Student: An arginine just past a pair of cysteines stands out at this site on the target, a YlxR domain-containing protein from Eubacteriaceae. The binder is a nanobody, numbered sequentially along its chain, as is the target.

Target: MKKTPLRTCIVCREKKEKRKLIRIVRDKENQTVFFDKTGKANGRGAYICGSDKCIEALGNVKMINNILNVNVKKEDMENVKEDIKKYLKEEVLN

Starting binder: QVQLVESGGGLVQAGGSLRLSCAASGRTDSIYEMGWFRQAQGKEREFVATILVLLGLTYYTNSVKGRFTISRDDATNTVYLQMNSLKPEDTAIYYCAAALASNLADSPPGEEFKYWGQGTQVTVSS

Co-folded model of the target and the binder:
């Protein structure tokens, strides 16, 4: 079995193979959220697609806190968005 | 827990309109998405429309676009489905459904909606 399971983008609600989606994950110990570059980080996570619209929606801190059961601030999510944008930029150049 | 109560169904002539309501109560602050599904006799239940509570984004199945409008009143935790230009094929039991934000984490598609109303019958006569 080689096919990746499907997940739904929490913003646009489209269903895609999870390897084609971006995962953000809660760090329970530090009560923070980070971009899970490998898709294998332990913890509660959520998926978005890589479109600008969906990435920008990560700025809705209340949405993130409710989904991941954390209490992050807007600046924390801006850092996560920048990490994702940097990663996507690198994927295009490579 | 979340409790959903639908209202507004009934019998209407083709071309007519109905407005369905779904009042949510209980632990409503955790709701991420509310919406409507319908089931015609002998058919599987199908998605009709949803609204993402915090983002305000709406989504519709193709057969109802332009005719149905989903909306939400934040103050009352009530979602509405305005159904215009009704057709006989819209006849079904309409169910309100809700998904909690916690159900979205790492969830496979189709498993997010955990709470359902009892359903309200909509009958469109030709």

What surrounds that arginine?

Tutor: The target's Arg13 follows a loop of Ile10, Val11 and Cys12. The site also includes helix residues Met63 and Ile67, and strand residues Arg23 and Gly45. Every structure and change in binding here is computed, not measured.

Student: The first variant combines E33D, L54I, Y59W and P109A. In CDR1, Glu33 forms a salt bridge with target Arg13. In CDR2, Leu54 meets target Lys62 and Met63, and Tyr59 hydrogen-bonds to target Val11's backbone. In CDR3, Pro109 rests against target Leu6, Arg7 and Lys15. Is binding predicted to go up?

Tutor: No, predicted binding is far worse. No reliable complex emerges, so the cause is unclear. The starting design remains the running best.

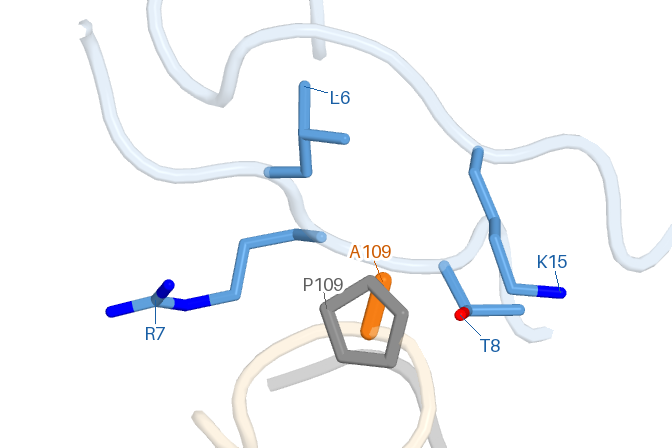
P109A near target Leu6, Arg7, Thr8 and Lys15, with the old side chain gray, the new orange and the target's residues blue. Throughout, dashed lines are the polar contacts of just the one model drawn; the text follows the consensus of the predictions, so the two can differ.

Student: Take L54F alone, replacing the leucine against target Lys62 and Met63. Does it outperform the running best in the predictions?

Tutor: Yes, it outperforms and is carried forward. Phe54 keeps those neighbors, reaches target Asn66 and makes a backbone hydrogen bond to target Asn60, while binder Leu55 gains target Ala57. The broad ring probably covers this helix face more fully.

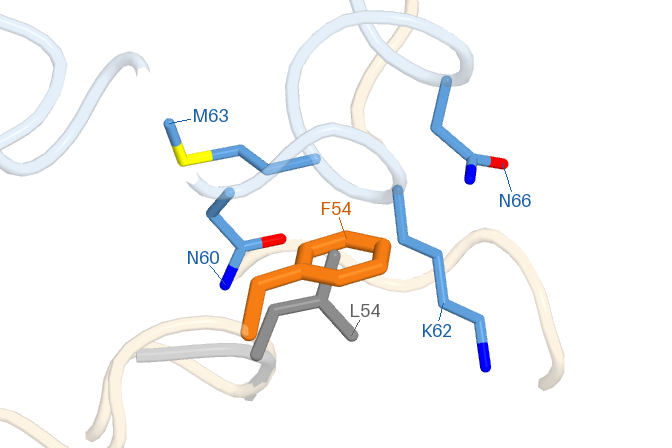
L54F with target Asn60, Lys62, Met63 and Asn66.

Student: Next come Y32M, A105T and D106M. Tyr32 lies against target Ile10, Met63 and Ile67, and Ala105 against target Arg44. Asp106 forms a salt bridge with target Arg23 and hydrogen bonds with target Gly45. Is a gain in affinity predicted?

Tutor: No, predicted affinity falls. Thr105 adds target Ile67, but Met32 leaves Ile10 and Met63, and Met106 finds no lasting partner. Losing the ring or the charge could each be costly.

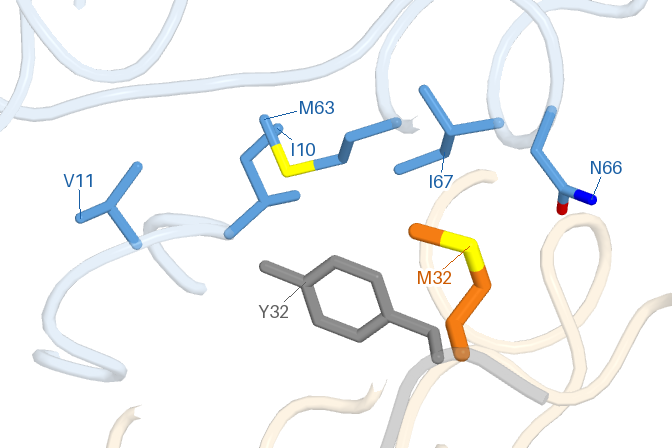
Y32M with target Ile10, Val11, Met63, Asn66 and Ile67.

Student: Do F54H, Y59N and A101N improve predicted binding? Phe54 covers target Met63, Tyr59 lies along target Cys12 and Arg13, and CDR3's Ala101 meets target Asn66 and Ile67.

Tutor: No, the variant is predicted to bind far worse, with no trustworthy placement. All three become more polar, which may suit these partly greasy surfaces poorly.

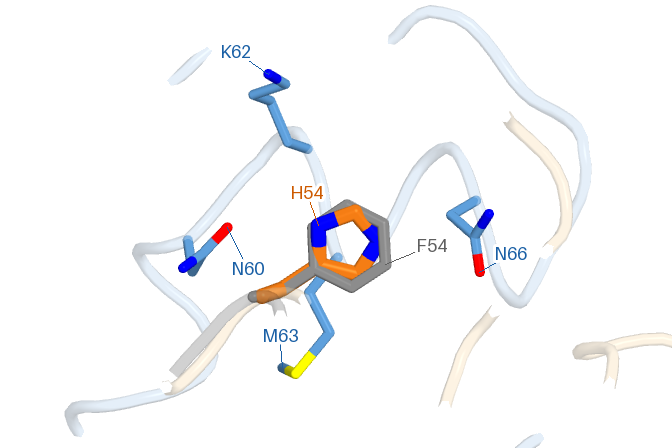
F54H with target Asn60, Lys62, Met63 and Asn66.

Student: Consider A101P, S107R, P108V and P109V. Ala101 meets the target helix, Ser107 and Pro108 graze target Arg7, and Pro109 sits against target Leu6, Arg7 and Lys15. Is this expected to beat the running best?

Tutor: No, it underperforms in the prediction. Pro101 and Val109 keep the old contacts, Val108 drifts clear, and binder Leu52 and Glu112 lose interactions with target Arg13. Moving prolines around may reshape CDR3.

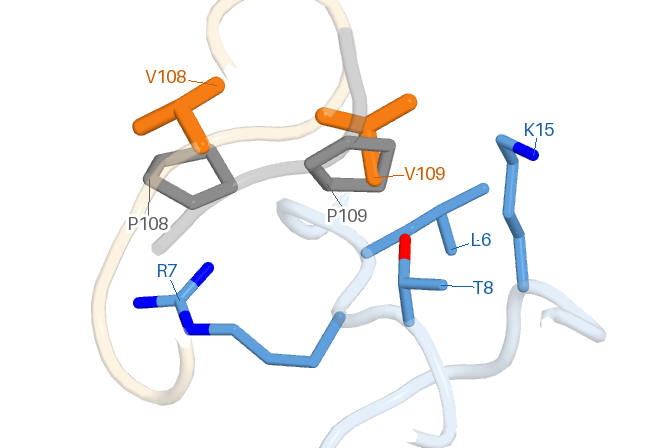
P109V and P108V near target Leu6, Arg7, Thr8 and Lys15.

Student: What about S102Y, L104E and P109T? Ser102 skims target Arg44, Asn66 and Ile67, Leu104 touches target Ile10, and Pro109 adjoins target Leu6. Does computed affinity rise?

Tutor: No, it drops sharply, and the binder shifts. Tyr102 hydrogen-bonds to the backbone of target Thr8 and Tyr47, and Glu104 pairs with target Arg23. However, binder Tyr32 loses target Ile10, Ala101 leaves the helix, and Thr109 only brushes target Lys15. The new polar bonds apparently cannot repay the lost packing.

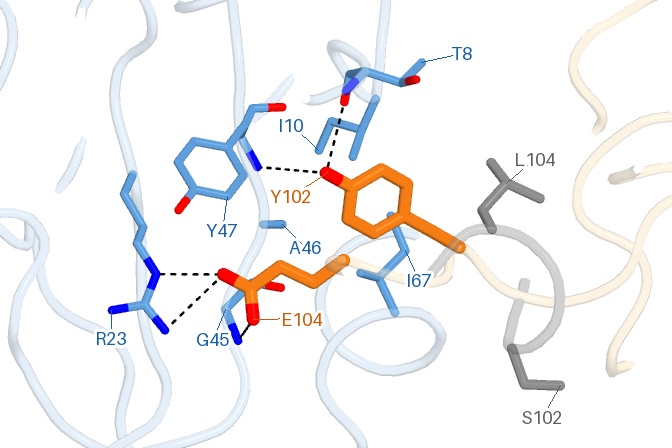
S102Y and L104E with target Thr8, Ile10, Arg23, Gly45 and Tyr47, the old binder laid onto the new pose.

Student: Do L55Y, A101V, P108W and P109I raise predicted binding? Leu55 nestles among target Val11, Ala57, Asn60 and Met63, Ala101 meets target Ile67, and the prolines lie by target Leu6 and Arg7.

Tutor: No, predicted binding is much weaker, and the pose is uncertain. Every side chain grows, so crowding is plausible, though its location is unknown.

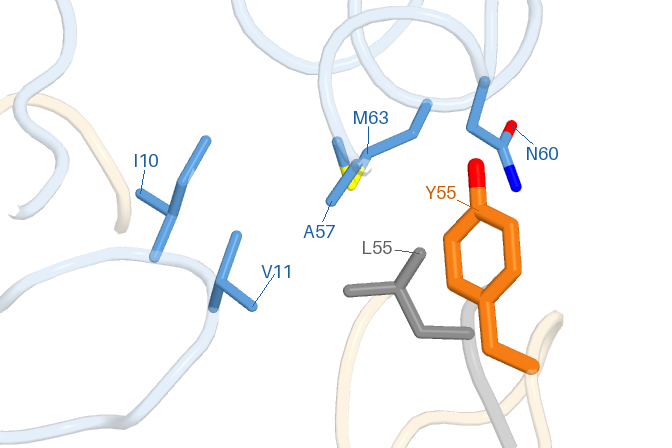
L55Y with target Ile10, Val11, Ala57, Asn60 and Met63, the variant laid onto the earlier design's pose.

Student: Another variant has Y32W, A101K, S107Y and P108K. Tyr32 and Ala101 share target Ile67, while Ser107 and Pro108 skim target Arg7. Does it outperform the running best as modelled?

Tutor: No, it falls far short, without a dependable pose. Tryptophan may be too bulky, and lysines could be unwelcome on an arginine-rich site, but neither idea is tested separately.

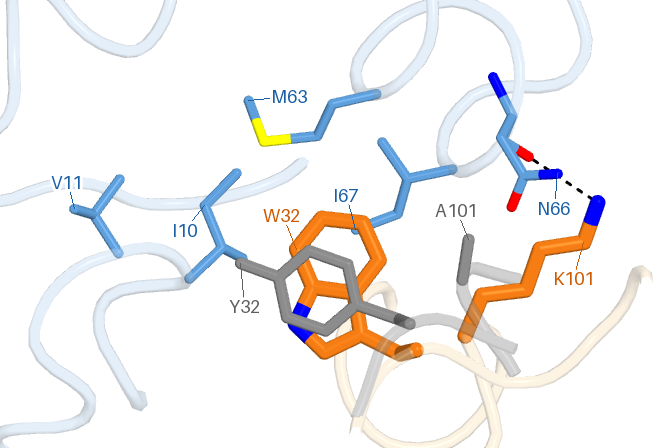
Y32W and A101K with target Ile10, Val11, Met63, Asn66 and Ile67.

Student: Are L52G, Y59D, S102Q and E112G predicted to gain affinity? Leu52 and Tyr59 both engage target Val11 and Arg13, Ser102 grazes the target helix, and Glu112 bonds to target Thr8 and Arg13.

Tutor: No, predicted affinity plunges, and no convincing complex forms. Much of the support around Arg13 is stripped away at once, a likely reason.

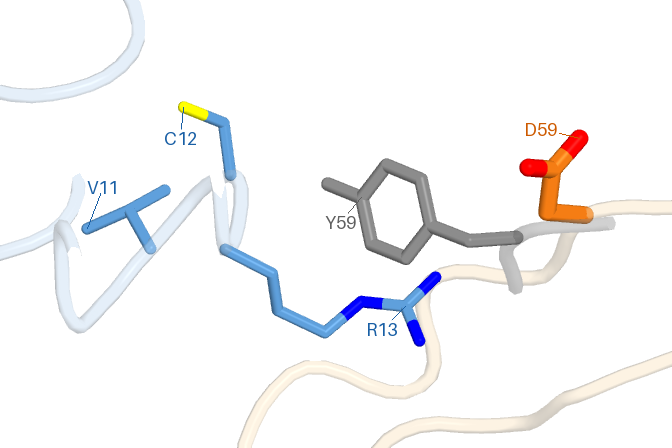
Y59D with target Val11, Cys12 and Arg13.

Student: Now Y32F, L104Y and A105V. Tyr32 hydrogen-bonds to target Ile10's backbone, Leu104 touches that isoleucine, and Ala105 meets target Arg44. Is the binder expected to bind better?

Tutor: Yes, predicted binding goes up, and all three are kept. Phe32 gives up the hydrogen bond but still covers target Ile10, Met63 and Ile67, suggesting that the ring matters more than the hydroxyl. Tyr104 lies against target Arg13 and hydrogen-bonds to it, while binder Glu112 loses its salt bridge there. Val105 stays on Arg44, and binder Asp29 gains a backbone hydrogen bond to target Asn66. The credit cannot be divided.

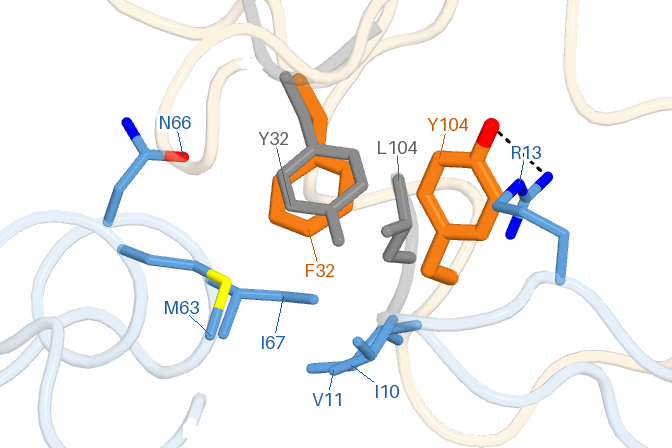
Y32F and L104Y with target Ile10, Val11, Arg13, Met63, Asn66 and Ile67.

Student: G110T changes a CDR3 glycine with no lasting target contact. Is it predicted to outperform the running best?

Tutor: No, they perform about alike in the prediction, so glycine stays. Thr110 also remains clear of the target, and binder Tyr104 trades target Arg13 for Thr8, seemingly at little cost.

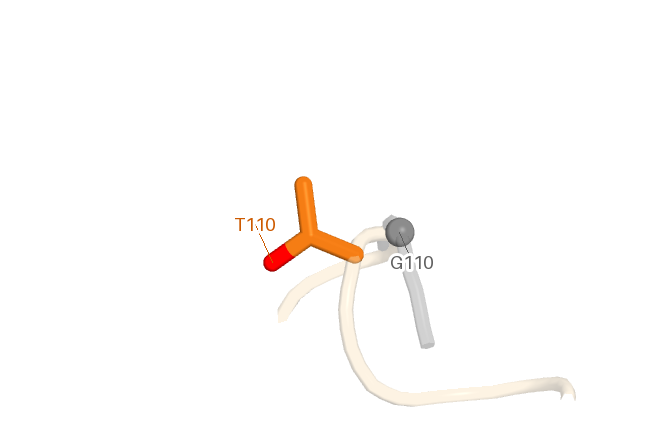
G110T, with no target residue close enough to be drawn.

Student: Consider F54L, A101P, S107R and E112L. Phe54 and Ala101 lie on the target helix, Ser107 brushes target Leu6 and Arg7, and Glu112 hydrogen-bonds to target Thr8. Is an affinity gain expected?

Tutor: No, computed affinity falls steeply. Leu54 loses target Asn60 and Lys62, Leu112 touches Thr8 without the hydrogen bond, and binder Leu55 lets go of target Ala57. This fits the earlier preference for phenylalanine, though the other substitutions may contribute.

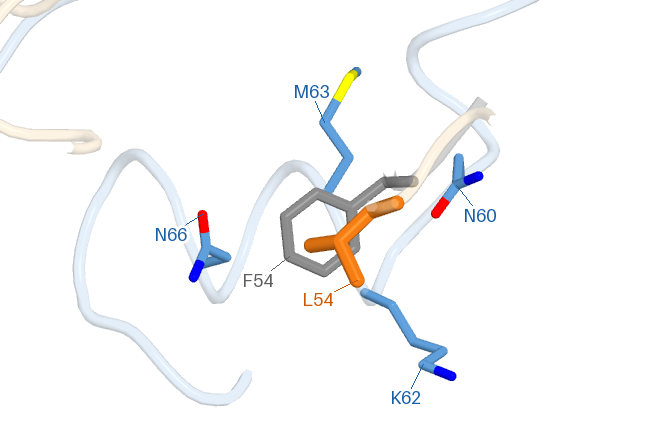
F54L with target Asn60, Lys62, Met63 and Asn66.

Student: Do F54T, L55V and D106N strengthen predicted binding? Phe54 and Leu55 flank target Met63, and Asp106 holds target Arg23 and Gly45.

Tutor: No, predicted binding is far poorer, with no credible pose. Shorter side chains probably cover Met63 less well, and neutral asparagine cannot form a salt bridge.

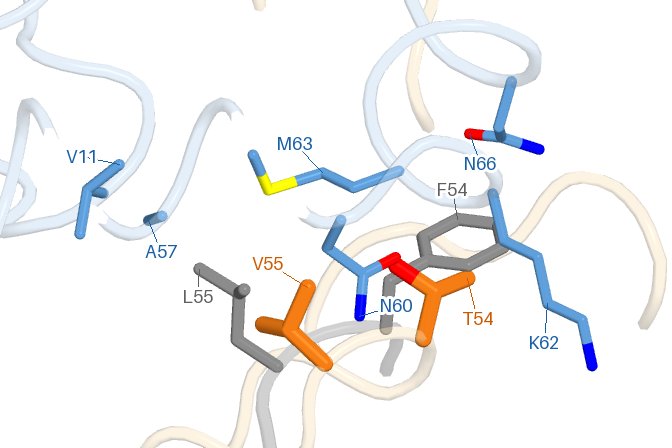
F54T and L55V with target Val11, Ala57, Asn60, Lys62, Met63 and Asn66.

Student: Next are Y104H, V105T and D106G. Tyr104 engages target Arg13, Val105 target Arg44, and Asp106 target Arg23 and Gly45. Does the modelled variant surpass the running best?

Tutor: No, it is predicted to underperform badly. Thr105 adds target Gly45 and Ile67, but His104 only skims Arg13 and Ile67, and Gly106 retains none of the aspartate's bonds. That lost anchor is a likely contributor.

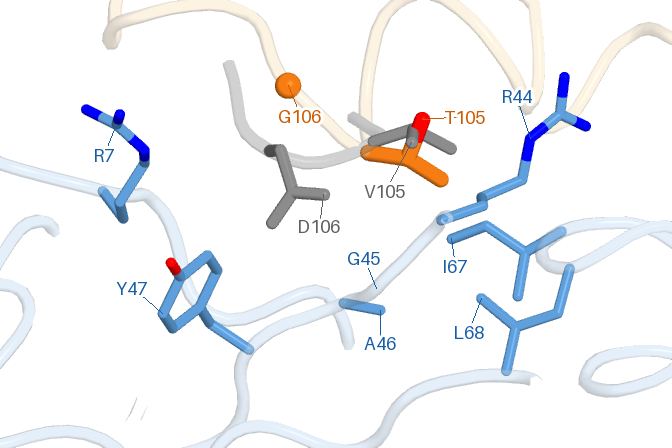
D106G and V105T with target Arg7, Arg44, Gly45, Ala46, Tyr47 and Ile67.

Student: A99L, N103A, S107Q and K114Y all fall in CDR3. Ser107 grazes target Leu6 and Arg7, and the others have no regular contact. Does predicted affinity increase?

Tutor: Yes, predicted affinity improves, and this becomes the running best. Leu99 and Ala103 stay clear, Gln107 grazes the same residues, and Tyr114 brushes target Arg13. Binder Tyr104 moves from Arg13 to target Thr8 and Ile10, binder Thr50 meets Arg13, and Pro109 loses Arg7. The loop may settle better, but the contacts give no clear explanation.

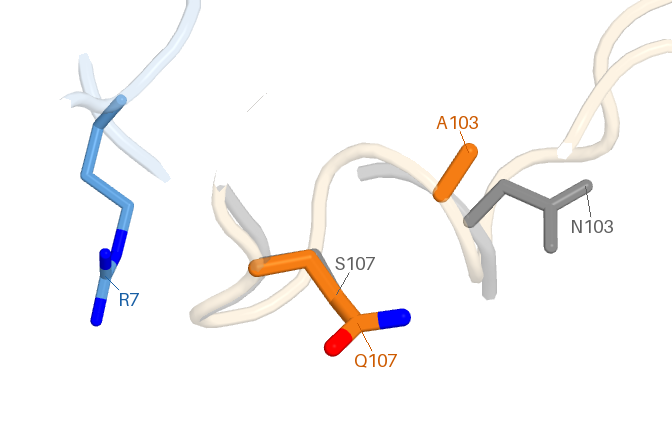
S107Q and N103A near target Arg7.

Student: Does P109I alone improve predicted binding? The proline now rests against target Leu6 and Lys15.

Tutor: No, it is predicted to bind far worse. Yet Ile109 keeps both contacts and adds target Arg7, and binder Asp106 gains a hydrogen bond to target Tyr47. Contacts don't explain the loss; proline's rigid ring may hold the loop in shape.

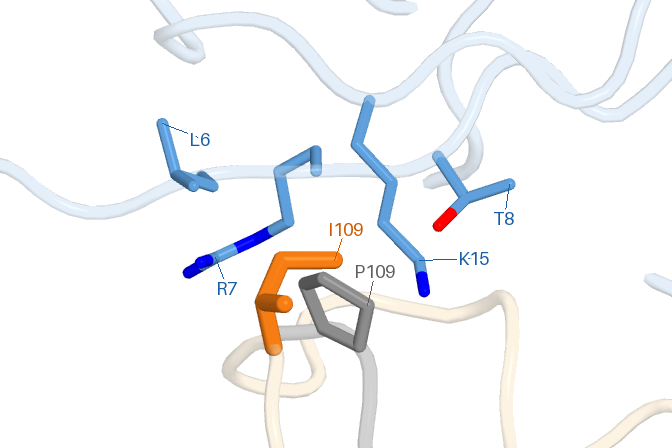
P109I with target Leu6, Arg7, Thr8 and Lys15.

Student: Suppose L57I and T58K accompany P109I. In CDR2, Leu57 skims target Val11 and Lys53, and Thr58 makes no lasting contact. Pro109 meets target Leu6 and Lys15. Is this expected to outperform the running best?

Tutor: No, it trails far behind in the prediction. The CDR2 contacts are unchanged, and Ile109 keeps only Leu6. Losing the proline could account for the result by itself.

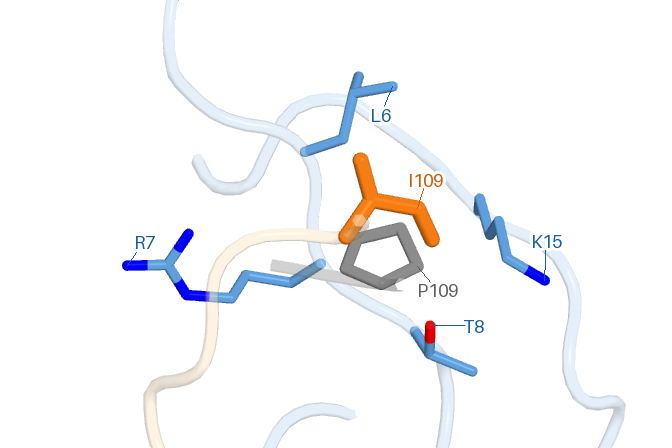
P109I, in the combined variant, near target Leu6, Arg7, Thr8 and Lys15.

Student: Which design is best overall, and what does this target want?

Tutor: The best carries Y32F, L54F, A99L, N103A, L104Y, A105V, S107Q and K114Y. Its modelled interface is confident, and it is predicted to bind far better than the start.

Final binder: QVQLVESGGGLVQAGGSLRLSCAASGRTDSIFEMGWFRQAQGKEREFVATILVFLGLTYYTNSVKGRFTISRDDATNTVYLQMNSLKPEDTAIYYCAALLASAYVDQPPGEEFYYWGQGTQVTVSS

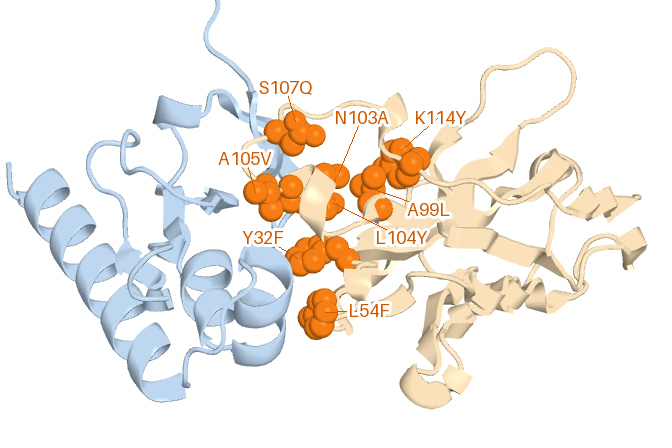
The whole final complex, target pale blue and binder pale orange, with side chains that differ from the start as orange spheres.

The predictions favor hydrophobic coverage of target Ile10, Val11, Met63 and Ile67 by binder Phe32, Phe54, Leu55 and Tyr104, with a small Ala101 alongside. Around target Arg13, they favor acidic Glu33, nonpolar Leu52 and aromatic Tyr59. They also favor Asp106's negative charge facing target Arg23 and Gly45, and rigid Pro109 beside target Leu6 and Lys15.

The evidence is firmest for Phe54 and Pro109, whose positions are tested alone; the other preferences rest on contacts and grouped substitutions. The predictions argue against replacing Pro109, Asp106 or Tyr59, putting smaller or polar side chains at 54, and enlarging 101.